# Mutations in a minibinder against an archaeal DUF3782 protein

The target is a DUF3782 domain-containing protein from Archaea.

Target sequence: MQTLSDEERQQRLEERFASLEERQRLEREMVDSRRVLSVIGHRFGVLSEAGFREAMKGVVEEIFGVAEVDRWVYRDEVGVVYGSPAVVEVDVLVKDGENILLEVKSRVCKGDVSILARKGELYEKVTKVKPRLAIIGGFIDRDAYVLAKRVNVEIKPISEDLII

Starting binder sequence: SNYSRLMLLLFNFGMIAQMDPEEVEEFVEEAMEIVEEKGEEGAIDELVEMLERISDEYGMDEEERRAHIRALVKELRRLARASQ

Here is the predicted structure of the unmutated complex.
Amino acid sequence: MQTLSDEERQQRLEERFASLEERQRLEREMVDSRRVLSVIGHRFGVLSEAGFREAMKGVVEEIFGVAEVDRWVYRDEVGVVYGSPAVVEVDVLVKDGENILLEVKSRVCKGDVSILARKGELYEKVTKVKPRLAIIGGFIDRDAYVLAKRVNVEIKPISEDLII
Amino acid sequence: SNYSRLMLLLFNFGMIAQMDPEEVEEFVEEAMEIVEEKGEEGAIDELVEMLERISDEYGMDEEERRAHIRALVKELRRLARASQ
């Protein structure tokens, strides 16, 4: 005869698992709710890069460490970035004396790499600081990956398997 | 969190499949419940079936489907090893 009946052992396991599961579920729901609310908060536009970018916030901190994230906005009168006068925006991570221009995209194409490289040129011209350039991407086109290596843009894929 | 990369893979899948935001939310919640119930390694088969059903429903490109499934399985196995 077992020291505990099978029913008693199962009940103890279920109670312990339920308690751990409930705490884990609450923590996950809190994290998921913030991320889902960010996506929903941008849903007036369809599924968008902005919603994806907001959901990636925690992973940005994981990849680059805790850093101050600022939005850089500049009126590009000469048209360095887009070829004609336009407002240029990019996220800037500031950590340990480095400035990193960051783009976050669900899919990264060759044009995204080219634009970020030109944003880096503008940023350096305006601020006199040479930035690092990085794109965090969910899905990376192969020609974007190849170009990024040539123009010194760091590609940070969610998974290497998403480089096609 | 330890699960941030997994959840981003799932969100990215939903966005590439062109699911609307409510559908992406429901999909990610269901997927994470399966992981919670079965563990990372134990959830692989069911999550792969879920991604395949969504891919068929939304007409996702076959190469994109296979790439995401490979990435998902790899991440689940990485998480399983990290928990040991």

All structures and binding changes are computed rather than measured, reflecting how a prediction model rates each variant's interface.

## The middle of helix 1 and the surrounding helices

The first variant combines N12I, M15R and R70E. In the binder's helix 1, N12 lies against target G138 and I158, and M15 against target F52 and S106, while R70 in helix 4 forms a salt bridge with target D161. Computed binding goes down sharply, and the binder cannot be placed reliably. A charge beside the F52 ring and repulsion from D161 are plausible causes, but the mutations' effects cannot be separated.

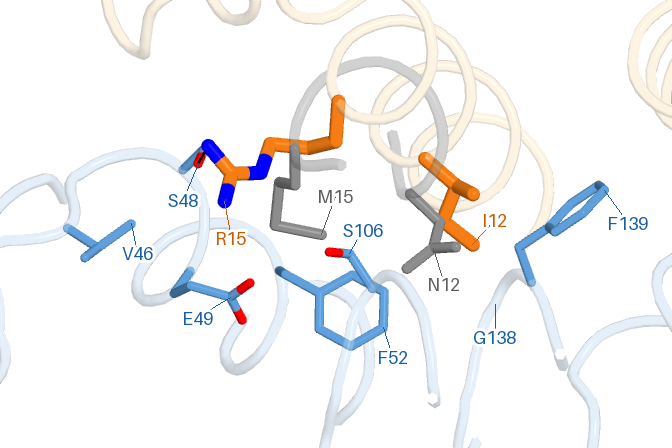
N12I and M15R near target F52, S106 and G138, with old side chains in gray, new ones in orange and target residues in blue. Each close-up shows one of several predicted models, with close polar atoms joined by dashes; the text goes by what most predictions agree on, which may be fewer bonds.

N12L alone replaces the amide beside target G138 and I158 with a hydrophobic side chain of similar size. The modelled interaction gets weaker than in the starting design. No dependable binding geometry emerges, so contacts cannot explain the loss.

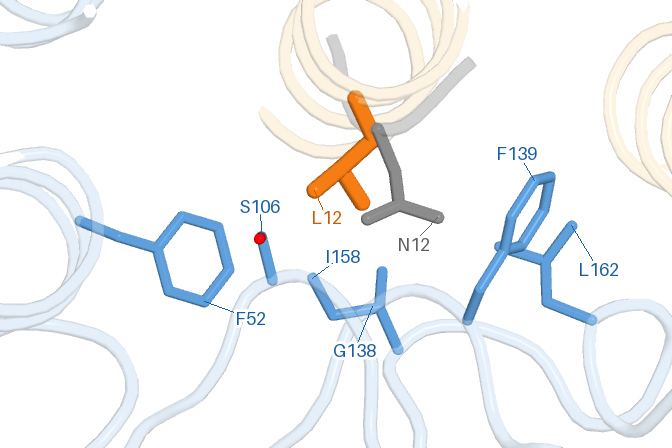
N12L with target F52, S106, G138 and I158.

E49R reverses a charge in the binder's helix 3, where E49 makes no lasting target contact. The mutation is expected to hurt binding. R49 also stays off the target, and although the binder shifts position, the cause is unclear.

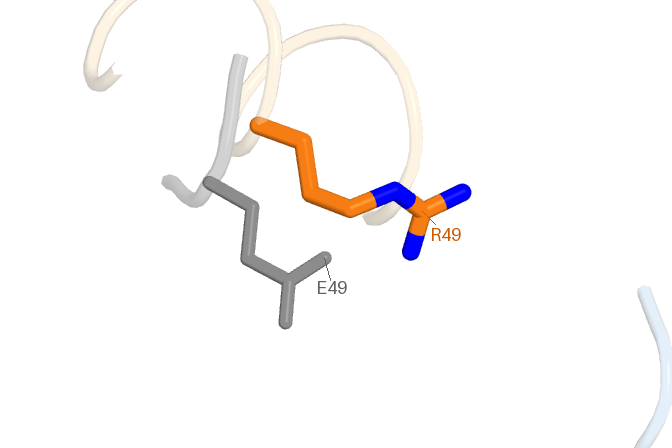
E49R on the binder, with no target residue close enough to show.

F11M, E36S and A67E come next. Of the original binder residues, only A67 in helix 4 touches the target consistently, at F139. The set is predicted to diminish binding greatly, and the starting sequence remains the working design. The complex is too uncertain to assign contacts; a carboxylate against the F139 ring may be unfavorable, but A67E is not tested alone.

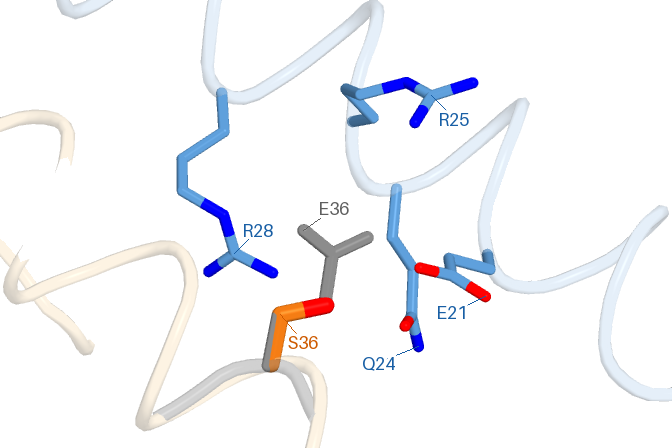
E36S, with the variant superimposed on the earlier design's pose, near target E21, Q24, R25 and R28.

## Around the target's S106 and F139 loops

Another variant joins F11Y, N12L and H68W. Binder F11 has no steady partner, N12 meets target G138 and I158, and H68 in helix 4 rests against target F139 and L162. Computed binding goes up, and this becomes the working design.

The binder settles differently, with Y11 against target G51 and F52, L12 against target S106 and I158, and W68 across target G138, F139 and L162. Binder R5 gains packing with target I158, while binder L8 leaves target A55. Broader aromatic and hydrophobic coverage probably contributes. Since N12L alone was unfavorable, its effect appears to depend on the accompanying mutations.

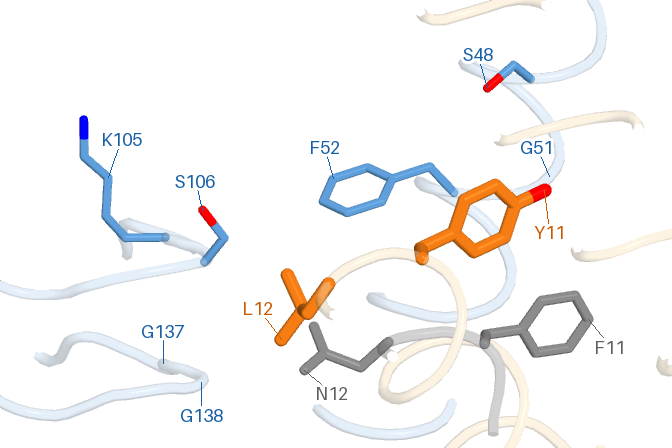
N12L and F11Y beside target G51, F52, S106 and G138.

I16D puts an acid in helix 1, where binder I16 now touches target S106, R107 and F139. It is expected to enhance affinity and is carried forward. D16 retains only the F139 contact, and binder E25 picks up target L47. A negative charge may suit the neighborhood of target R107, although this model shows no salt bridge from D16.

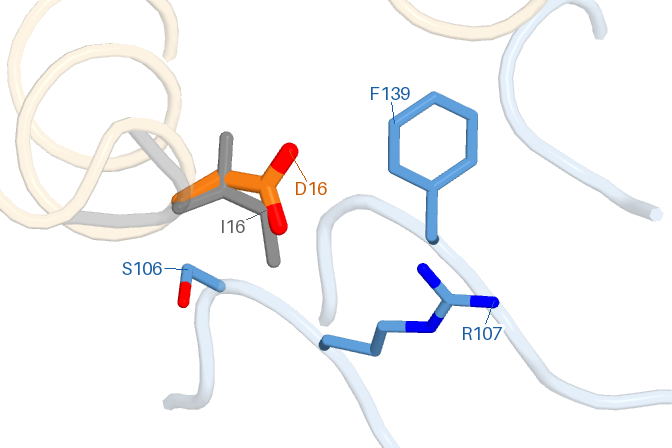
I16D near target S106, R107 and F139, with the old binder superimposed on the new pose.

## The start of helix 1 and outlying positions

R5Q, Q18G and E30R are introduced together. Binder R5 forms a salt bridge with target E62, lies along target I158 and hydrogen-bonds to its backbone; binder Q18 and E30 have no regular partners. The modelled interaction gets much weaker. Q5 keeps the I158 interactions but loses the salt bridge, and binder E25 parts from target L47. The missing charge pair is a likely contributor, though a flexible loop glycine or the charge reversal in helix 2 could also matter.

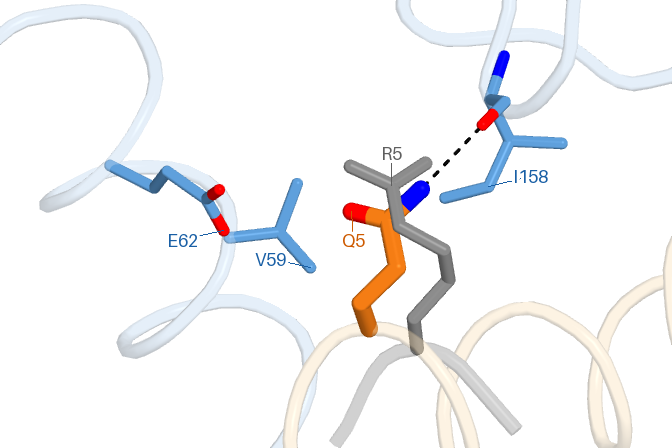
R5Q with target V59, E62 and I158.

R77E reverses a charge in helix 4 at a position without persistent target contact. Computed binding stays about level, and the mutation is not kept. Binder K74 gains packing against target D161, but E77 itself remains unengaged, which probably explains the tolerance.

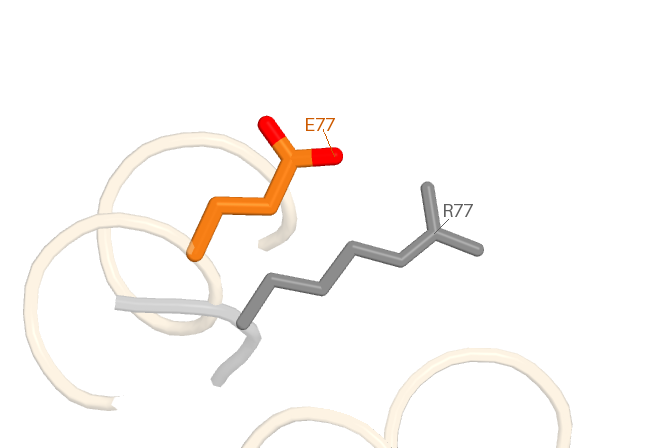
R77E on the binder, with no target residue within drawing range.

E49R is then applied to the current working design, in which binder E49 still lies outside the interface. This time predicted affinity is essentially unchanged, so the working design stands. R49 again finds no partner, suggesting that its earlier penalty depended on the surrounding sequence.

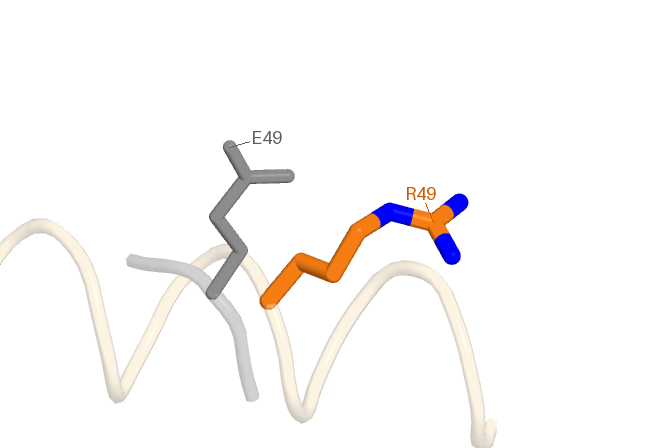
E49R in the binder's helix 3, with no target residue near enough to appear.

The next variant pairs E49R with M7K, at a helix 1 position that only grazes target A55. The pair is predicted to boost binding, and both mutations enter the working design. K7 likewise only brushes A55, R49 stays clear, and the binder shifts, losing the contact between its E25 and target L47. Because E49R alone was neutral, the gain seems to come from M7K or the combination, but the contacts do not explain it.

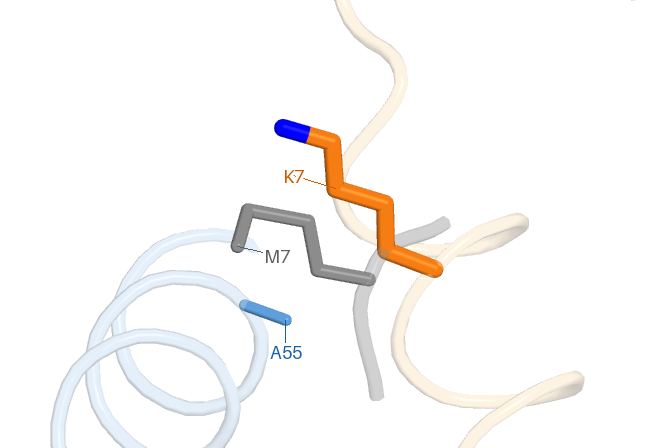
M7K next to target A55.

## Helix 4 against target F139

L9V, E64F and W68H alter helices 1 and 4. Binder L9 lightly contacts target I158, E64 forms a salt bridge with target R107 and touches F139, and W68 covers target F139 and L162. These mutations are expected to reduce affinity substantially.

In the shifted complex, V9 remains marginal, F64 trades its former partners for target I164, and H68 reaches only target F139. Binder R5 loses its packing with target I158, while binder L8 and L12 gain target A55 and G138, respectively. Losing the salt bridge and the broad tryptophan surface probably outweighs those gains, though no single mutation can be blamed.

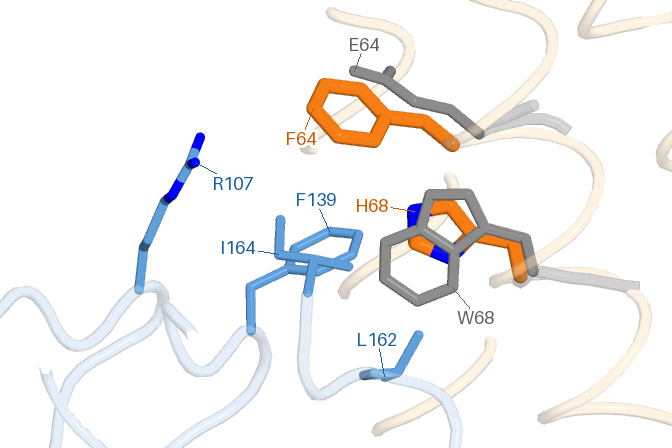
W68H and E64F near target R107, F139, L162 and I164, with the old binder overlaid on the new pose.

E29Y changes a helix 2 residue with no stable target contact, and A67Q lengthens the small side chain beside target F139. Together they leave the modelled interaction about as strong as before and are not retained. Y29 stays unengaged, while Q67 keeps F139 and hydrogen-bonds to the backbone of target D161. As the binder shifts, its D16 forms a salt bridge with target R107 and its P21 meets target L47. The new polar contacts may only repay the cost of displacing water.

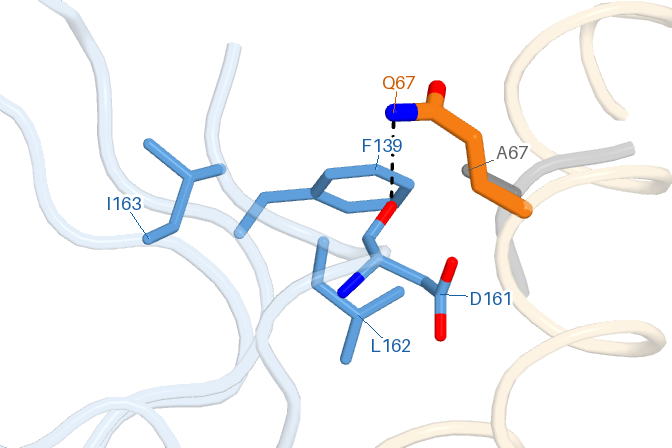
A67Q with target F139, D161, L162 and I163.

## Helix 1 along target F52 to E62 and I158

S4L is combined with the loop mutations D20T and D61L. Binder S4 sits against target A55 and G58, D20 forms a salt bridge with target R16, and D61 has no consistent partner. Computed binding goes down. L4 reaches the same residues as serine, while T20 and L61 hold no target contact. The binder moves, bringing its R5 against target V59 and its D16 into a salt bridge with target R107. The lost R16 pairing may contribute, although it is not isolated.

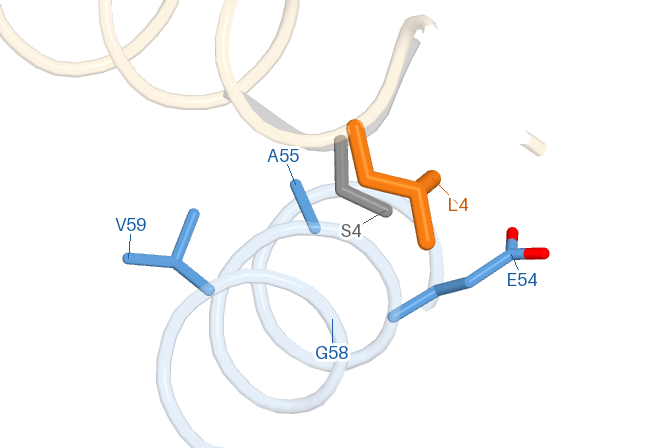
S4L beside target E54, A55, G58 and V59.

R5N and G59M change the binder arginine that engages target E62 and I158, and a loop glycine outside the interface. The combination is expected to hurt binding. N5 still touches I158 but makes neither the salt bridge nor the backbone hydrogen bond, and M59 finds no partner. As with R5Q, the result suggests a need for length and positive charge, though replacing the glycine could also strain its loop.

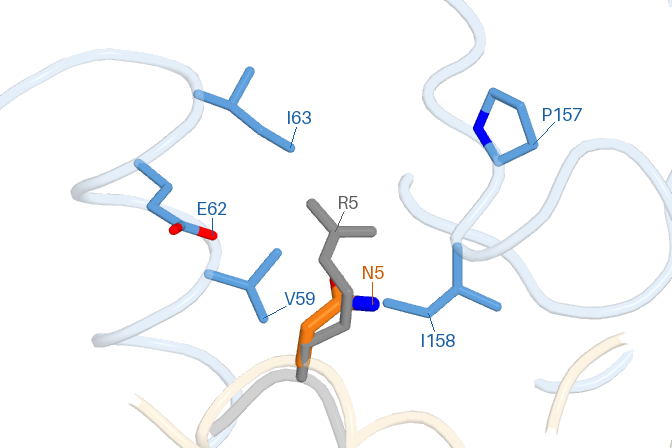
R5N among target V59, E62, I63, P157 and I158.

L12N restores the original asparagine where binder L12 contacts target S106 and I158. Predicted binding falls steeply. N12 keeps those neighbors and even adds a hydrogen bond to the S106 backbone. In this arrangement, burying an amide probably costs more than the bond returns. The preference was the opposite in the starting design, so leucine's advantage appears to depend on context.

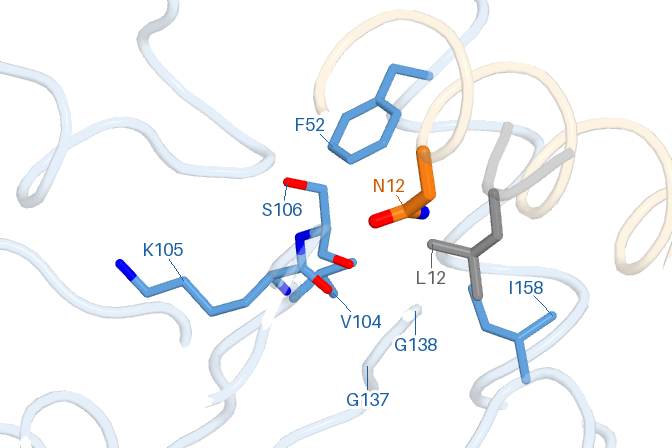
L12N with target F52, S106, G138 and I158.

L8Y is paired with D61N. Binder L8 nestles among target F52, M56, V59 and I158, while loop residue D61 makes no lasting contact. The modelled interaction becomes far weaker. Y8 additionally reaches target V104 and I136, N61 remains unengaged, and the binder shifts so that its M15 meets target F44. Tyrosine may be too bulky or polar for this hydrophobic pocket, although an effect of D61N cannot be excluded.

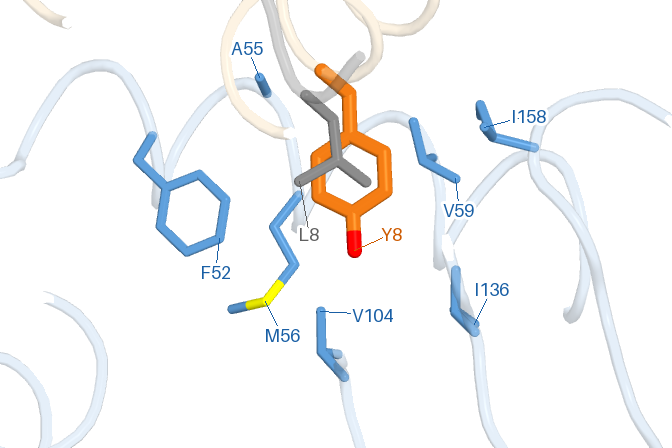
L8Y among target F52, M56, V59, V104, I136 and I158.

## The whole interface

The best design carries M7K, F11Y, N12L, I16D, E49R and H68W. Its computed binding is far stronger than that of the starting design, and its interface is predicted with confidence.

Final binder sequence: SNYSRLKLLLYLFGMDAQMDPEEVEEFVEEAMEIVEEKGEEGAIDELVRMLERISDEYGMDEEERRAWIRALVKELRRLARASQ

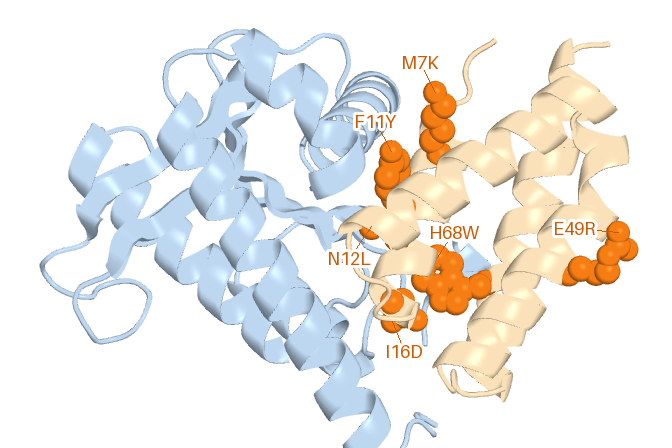
The final complex, with the target in pale blue, the binder in pale orange and side chains that differ from the start as orange spheres.

The predictions favor a hydrophobic center built from binder helices 1 and 4. Leucine at binder position 8 fits among target F52, M56, V59 and I158, while binder Y11 and M15 cover target F52. Binder L12 against target S106 and I158 is favored in designs that also carry Y11 and the large aromatic W68, which spans target F139 and L162. At binder position 16, beside target F139 and near R107, aspartate is preferred to isoleucine.

Around this center, the models favor complementary charges: binder R5 with target E62, binder D20 and E23 with target R16, binder E64 with target R107, and binder R70 and K74 with target D161. They argue against removing these pairs, enlarging position 8 or shrinking position 68, although that evidence comes from combined mutations. Extra contacts alone do not reliably raise predicted affinity, particularly when they bring polar groups into the hydrophobic center.